The binder covers a surface of its target, a Toprim domain-containing protein from the Terrabacteria group, made mostly of loops and strands, where acidic side chains lie beside small nonpolar patches.

Target sequence: MAGCVMIVEGKTDKERLLRVLAEPVTILCTYGSYSLEKGEKLLAQTEVADADEIYLFTDEDDSGKKLRTHLSEDFPDAIHLHTPKMYREVADTPLSVLAEILERAGFAVIVPHPDLGER

The starting design is a 79-residue minibinder that meets this surface with two helices: NLNRRIAELWVERDFYIRIVRYYRRALFRLERRMGGSRRLRAEYNEYYRQYEIYRGYLRVVKEQLKRLLAERKRLRAQQ

Predicted complex (target, then binder):
């Protein structure tokens, strides 16, 4: 069932988010520097064209912020997700924190054990 | 004004997203349980009909948002 696409930087981000999500979400990775060509390829993907919701969940470091700005130009109505300031990268964010972010955005999540959130 | 209309559309979009997500999750759960049940298949079909209706409303709002966001960007670039 199509409906929800989340755009992240890389495979480790995707894998970490999939450990927390309890519903189907297509996660697409940009991998490296964003270009006009990458943007066009991303927009052409069937999952993106059919999506009800596009989420941008890039890192909060300088490269992630630049990527988010470029993605926002291609996806002006996208929903933006952010890690707290102390966690610069999605892949380094504790699972419990990611679960909270995703749950507040309305996703079904696997609630990690509080003492094992960073795992 | 333009900024006010955009804000109203964001609220409307969030409203329809919640409804669409509710039906998507319900359909996901029903699909796993249906088997050969005629009753569950009928419930699935009714939920799917509602899901498609609200997806249509969401699409209209998203298209309106895209147009207004593009217009605001154009006006800001003239400064």

Structures and outcomes here are computed rather than measured, so read every effect on binding as a prediction. Swapped residues always belong to the binder, and the partners they touch belong to the target.

On the second helix, Arg55 forms a salt bridge with target Asp52 and hydrogen-bonds to the Asp50 backbone, while Lys62 bonds to the backbone of Ala51 and Asp52. What does Arg55→Asn + Lys62→Asn do?

The predicted effect is strongly negative, and the starting design remains the current lead. The variant has no reliable placement on the target. Short, neutral asparagines probably lack the reach and charge this acidic loop favors.

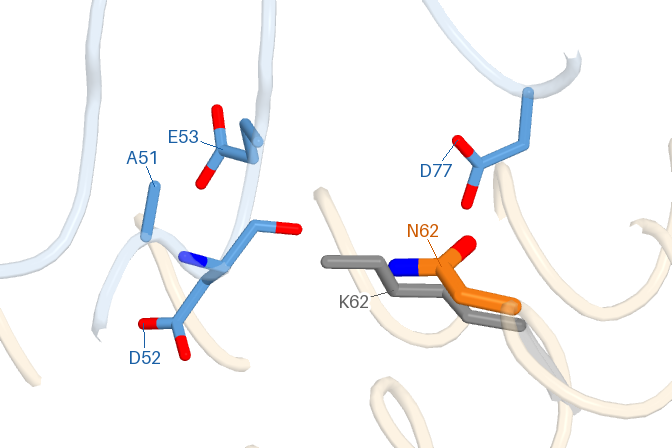
Lys62→Asn is overlaid on the earlier pose, with the old side chain gray, the new one orange, and target Ala51, Asp52, Glu53 and Asp77 blue. These views use one predicted model apiece and draw its polar contacts as dashes; the text counts only contacts that most of the models share.

Tyr51, a turn from Arg55, rests against target Met1 and hydrogen-bonds to Asp52 and the Ala2 backbone. How does Tyr51→Phe + Arg55→Tyr fare?

It is far less likely to bind, by the model, and its position is uncertain. Removing both a hydroxyl and a positive charge may leave target Asp52 short of partners.

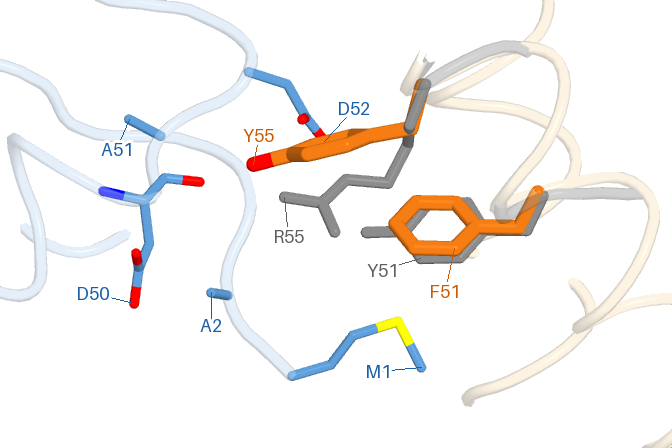
Tyr51→Phe + Arg55→Tyr is overlaid on the earlier pose beside target Met1, Ala2, Asp50, Ala51 and Asp52.

Arg55→Lys + Lys66→Asn changes the side chain paired with target Asp52 and shortens one lying against Asp77. What follows?

The modelled interaction gets much weaker, with no dependable arrangement to inspect. Lysine keeps the charge but may not reproduce arginine's reach and hydrogen bonding, although the swap at 66 could equally be responsible.

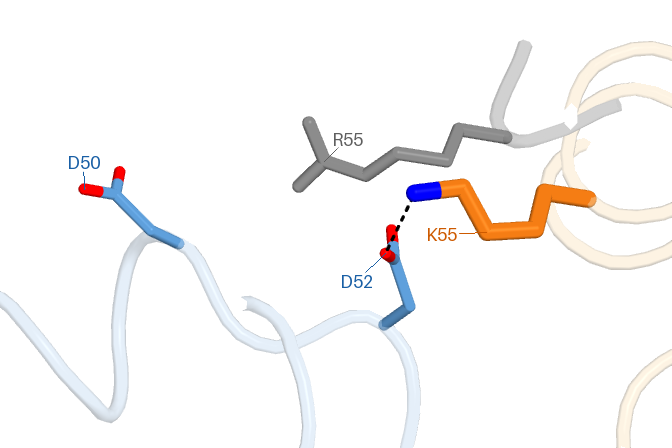
Arg55→Lys appears with target Asp50 and Asp52.

On the first helix, Ile17 touches target Glu53. Arg21 forms a salt bridge with that glutamate, hydrogen-bonds to Tyr55 and the Ala105 backbone, and touches Gly106. What comes of Ile17→Val + Arg21→Lys?

The predicted effect is strongly positive, and this variant becomes the current lead. Val17 touches both Glu53 and Ile79. Lys21 keeps the links to Glu53, Tyr55 and Gly106, loses the Ala105 bond and adds contact with Phe107. The smaller side chains may settle more easily against the target's strands, but neither can be credited alone.

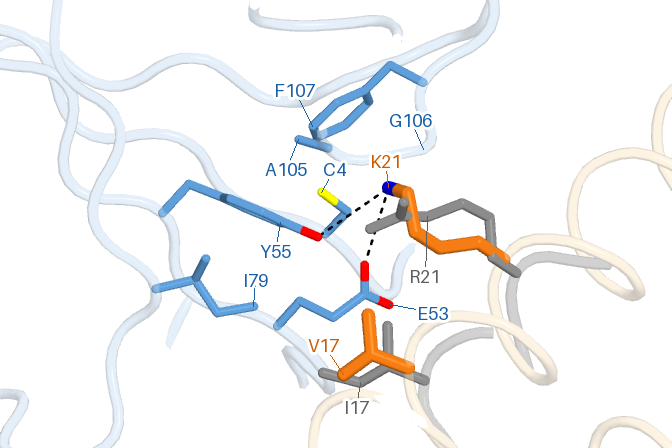
Ile17→Val + Arg21→Lys is shown among target Cys4, Glu53, Tyr55, Ile79, Ala105, Gly106 and Phe107.

With Lys21 now paired with target Glu53 and Tyr51 resting on Met1, what is the effect of Lys21→Phe + Tyr51→Ser?

The pair is predicted to be very harmful. No clear binding arrangement emerges, plausibly because phenylalanine cannot form a salt bridge and serine offers Met1 little surface.

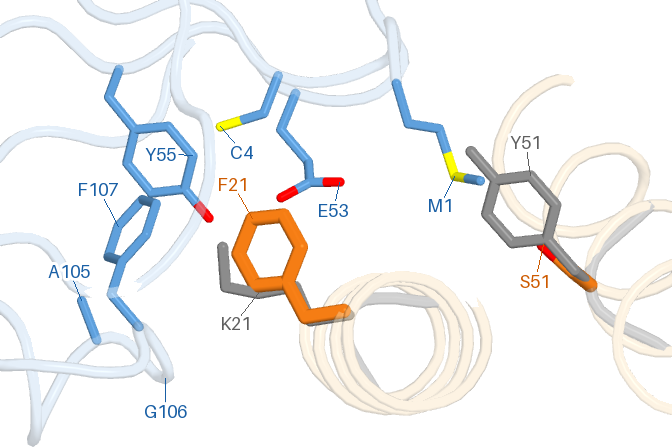
Lys21→Phe + Tyr51→Ser is overlaid on the earlier pose near target Met1, Glu53, Tyr55 and Phe107.

Arg25, a turn beyond Lys21, pairs with target Glu23, bonds to the Gly106 backbone and touches Ala108. How does Lys21→Arg + Arg25→Ile compare with the current lead?

Binding becomes much less likely, by the model. Arg21 bridges to both Glu23 and Glu53, and Ile25 touches Glu23. Elsewhere, binder Val20 and Tyr51 regain contacts with Asp52, while Arg13 loses its bond to the Asp77 backbone and Val17 leaves Ile79. The binder may shift unfavorably, though this exchange of contacts does not clearly explain so large a loss.

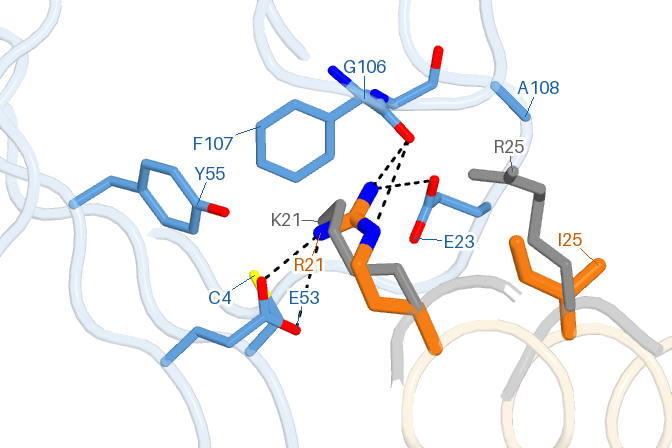
Lys21→Arg + Arg25→Ile appears with target Glu23, Glu53, Tyr55, Gly106, Phe107 and Ala108.

Lys21→Met + Tyr44→Lys replaces a partner of target Glu53 and Tyr55, along with a second-helix residue that only grazes Met1. Which way does this trial go?

The modelled interaction weakens sharply, leaving the new contacts unknown. Methionine is about lysine's size but uncharged, which hints that the amino group matters, although the swap at 44 clouds that reading.

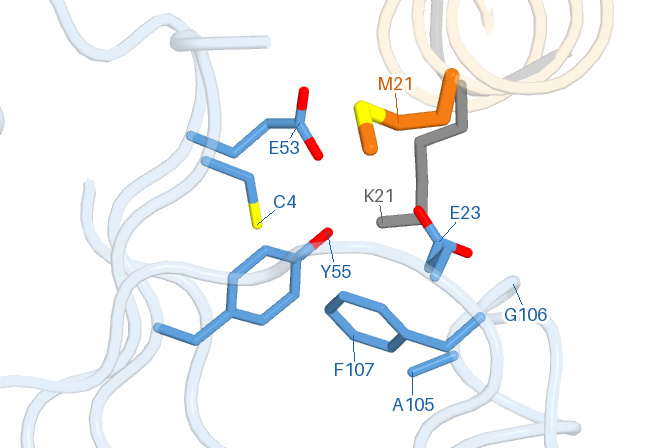
Lys21→Met is overlaid on the earlier pose near target Glu23, Glu53, Tyr55 and Phe107.

Val17 lies against target Glu53 and Ile79, and Lys62 bonds to the backbone of Ala51 and Asp52. What happens with Val17→His + Lys62→His?

The predicted effect is heavily negative, and the binder cannot be placed with confidence. A polar ring may crowd the space at 17 and fall short of the loop at 62.

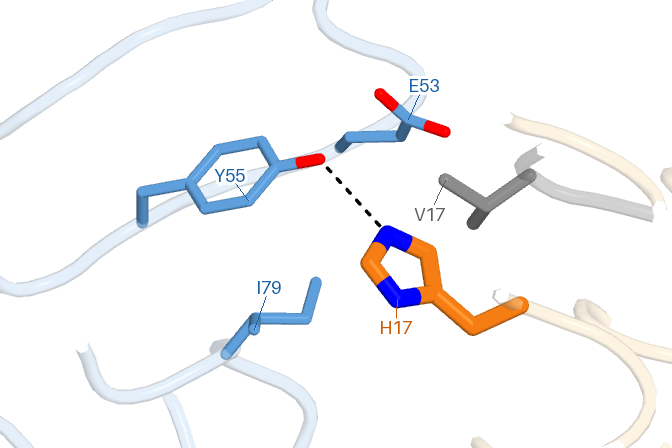
Val17→His is shown with target Glu53, Tyr55 and Ile79.

Arg25 contacts target Glu23, Gly106 and Ala108, whereas Arg29, farther along the first helix, has no lasting partner. What does Arg25→Leu + Arg29→Leu bring?

These swaps are predicted to be helpful, and both enter the current lead. Leu25 keeps only the Ala108 contact, and Leu29 still has no steady one. Binder Arg18 now touches Ala105, while Lys21 loses its packing against Glu53 but keeps the salt bridge. The contacts do not readily explain the gain; leucine suits helices and might ease repulsion in this arginine-rich one.

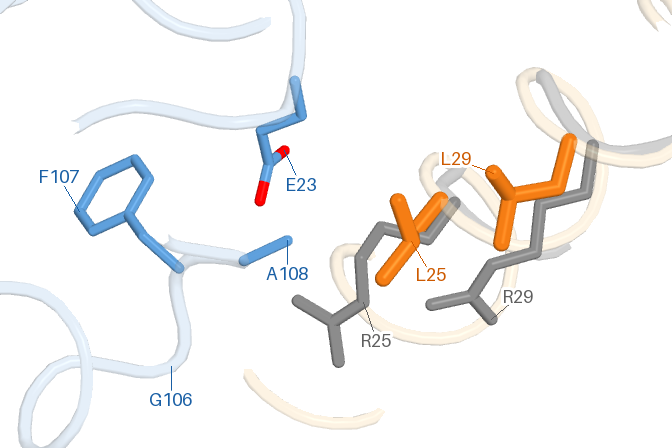
Arg25→Leu + Arg29→Leu appears with target Glu23, Gly106, Phe107 and Ala108.

Lys21 and Arg55 hold salt bridges to target Glu53 and Asp52, respectively. How does Lys21→Arg + Arg55→Trp turn out?

By the model, this variant is far less likely to bind, and it finds no convincing position. A bulky, neutral tryptophan probably suits Asp52 poorly, and the return of arginine at 21 may add to the cost.

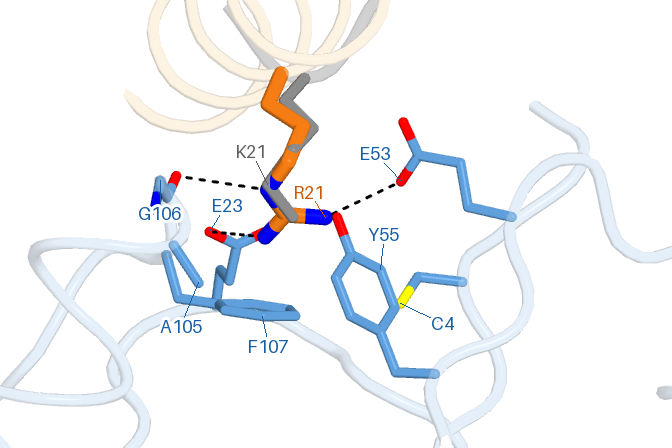
Lys21→Arg is shown near target Glu23, Glu53, Tyr55, Gly106 and Phe107.

What about Arg55→Tyr + Leu69→Met, which changes second-helix residues touching target Asp52 and Pro76?

A much weaker modelled interaction results, with no trustworthy contacts. Methionine is a fairly mild replacement for leucine, so suspicion falls on the missing salt bridge, though the trial does not isolate it.

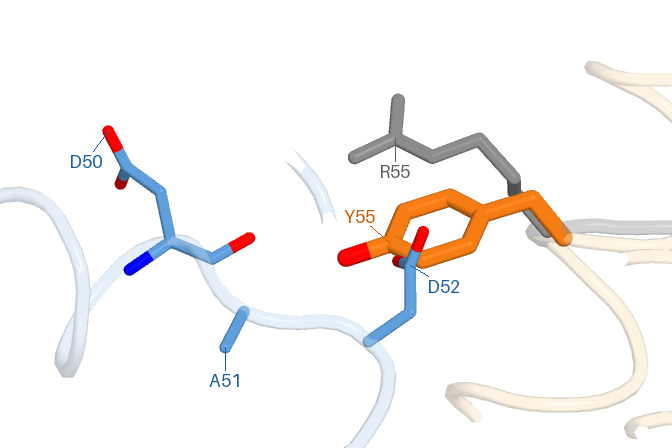
Arg55→Tyr is overlaid on the earlier pose beside target Asp50, Ala51 and Asp52.

Arg13, on the first helix, bonds to the target's Asp77 backbone and leans on Ile79. What if it changes together with the arginine facing Asp52, in Arg13→Asp + Arg55→Val?

The combination is predicted to be severely harmful, and the binder's placement is unresolved. Removing two positive charges and adding a negative one probably works against this acidic surface.

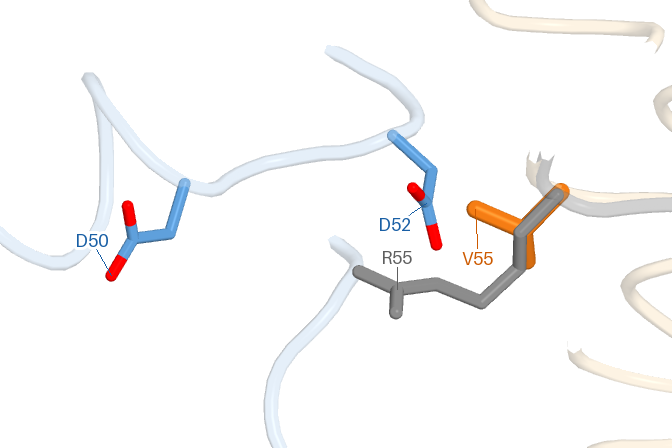
Arg55→Val is overlaid on the earlier pose beside target Asp50 and Asp52.

Midway along the first helix, Arg18 bonds to the backbone of target Arg104 and touches Ala105, while Val20 just brushes Asp52 and Glu53. What does Arg18→His + Val20→Arg do?

Its predicted effect is strongly negative, with no settled complex. Histidine may not reach the target's helix, and arginine at 20 may crowd the interface. Placing a positive charge near acidic residues is apparently not enough.

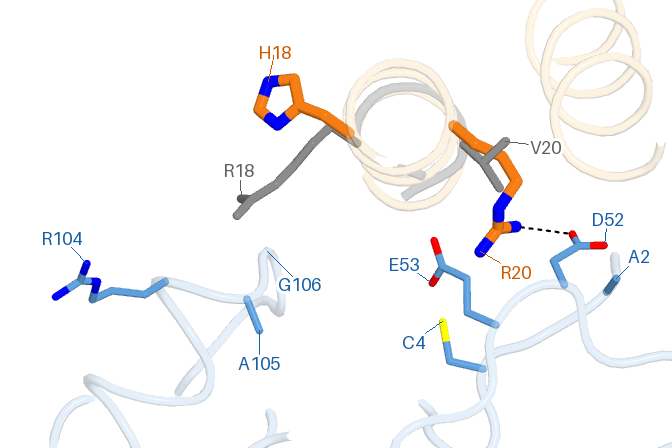
Arg18→His + Val20→Arg appears near target Asp52, Glu53, Arg104 and Ala105.

Arg18→Gln + Lys62→Leu alters side chains that bond to the target's backbone, the former at Arg104 and the latter at Ala51 and Asp52. How does the design respond?

The modelled interaction gets far weaker, and new contacts cannot be assigned. Leucine's side chain cannot donate hydrogen bonds, and both swaps remove positive charge, either of which could contribute.

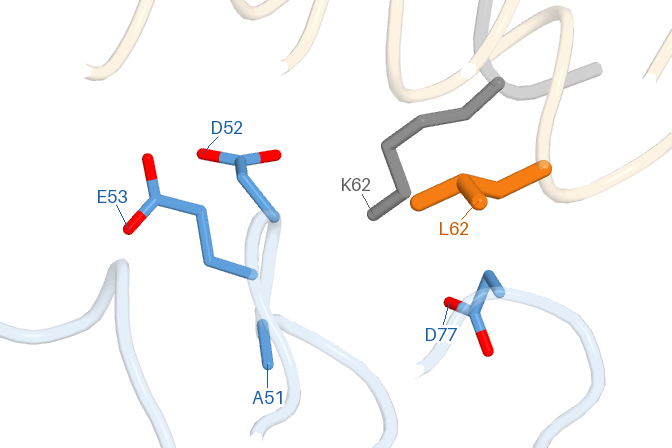
Lys62→Leu is shown with target Ala51, Asp52, Glu53 and Asp77.

Arg13 still contacts target Asp77 and Ile79, while Arg72 on the second helix has no regular partner. What comes of Arg13→Leu + Arg72→Gln?

The design is more likely to bind, by the model, and becomes the current lead. Leu13 gives up the Asp77 backbone bond but stays against Ile79. Binder Tyr51 regains its hydrogen bond to Asp52, and Lys21 moves its salt bridge from Glu53 to Glu23. Leucine may be a better match for nonpolar Ile79, though its share cannot be separated from that of Gln72.

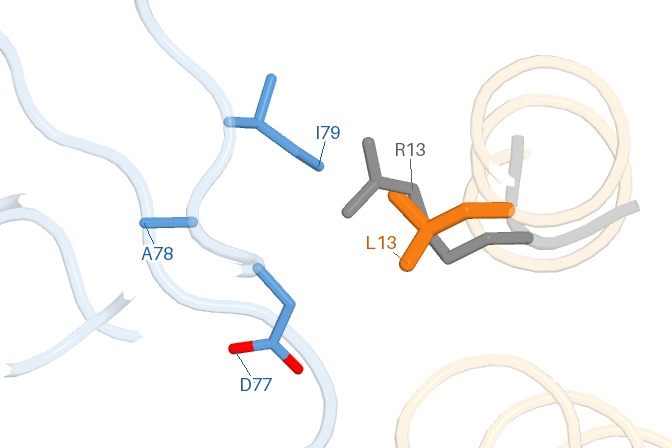
Arg13→Leu appears with target Asp77, Ala78 and Ile79.

Val17 sits against target Glu53 and Ile79, and Glu31, on the same helix, makes no persistent contact. What is the result of Val17→Arg + Glu31→His?

These swaps are predicted to be very harmful, so neither is kept. No reliable fit emerges. Arginine could in principle pair with Glu53, but like histidine it may be too large and polar for this spot; the swap at 31 may also matter.

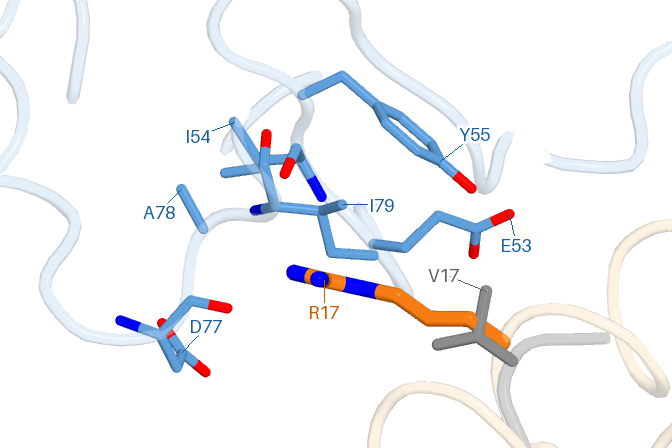
Val17→Arg is overlaid on the earlier pose near target Glu53, Tyr55, Asp77 and Ile79.

The best design overall carries Arg13→Leu + Ile17→Val + Arg21→Lys + Arg25→Leu + Arg29→Leu + Arg72→Gln. Its interface is confidently modelled, and it is predicted to be far more likely to bind than the start.

Final sequence: NLNRRIAELWVELDFYVRIVKYYRLALFLLERRMGGSRRLRAEYNEYYRQYEIYRGYLRVVKEQLKRLLAEQKRLRAQQ

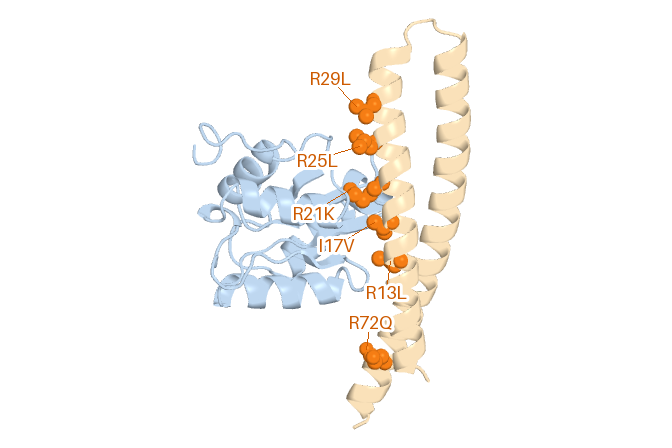
The final complex shows the target in pale blue and the binder in pale orange, with side chains that differ from the start as orange spheres.

The predictions favor a binder that meets the target's acidic center with positive charges and hydrogen-bond donors. Binder Arg24 pairs with target Asp52 and Glu53, while binder Tyr51, Arg55 and Lys62 converge on Asp52 and its loop. Lysine is favored at binder position 21, within reach of target Glu23 or Glu53, and binder Arg18 holds the target's Arg104 backbone.

Around that center, the predictions favor modest nonpolar side chains: binder Leu13 and Val17 against target Ile79, and Leu25 against target Ala108. Binder Trp10, Leu65, Lys66 and Leu69 cover the target's Pro76–Asp77 loop, and Phe28 meets target Pro24. Because the swaps came in pairs, each single-position preference is an inference. With that caution, the predictions argue against replacing binder Arg18, Tyr51, Arg55 or Lys62, removing the charge at 21, or putting large polar side chains at 17 or 20.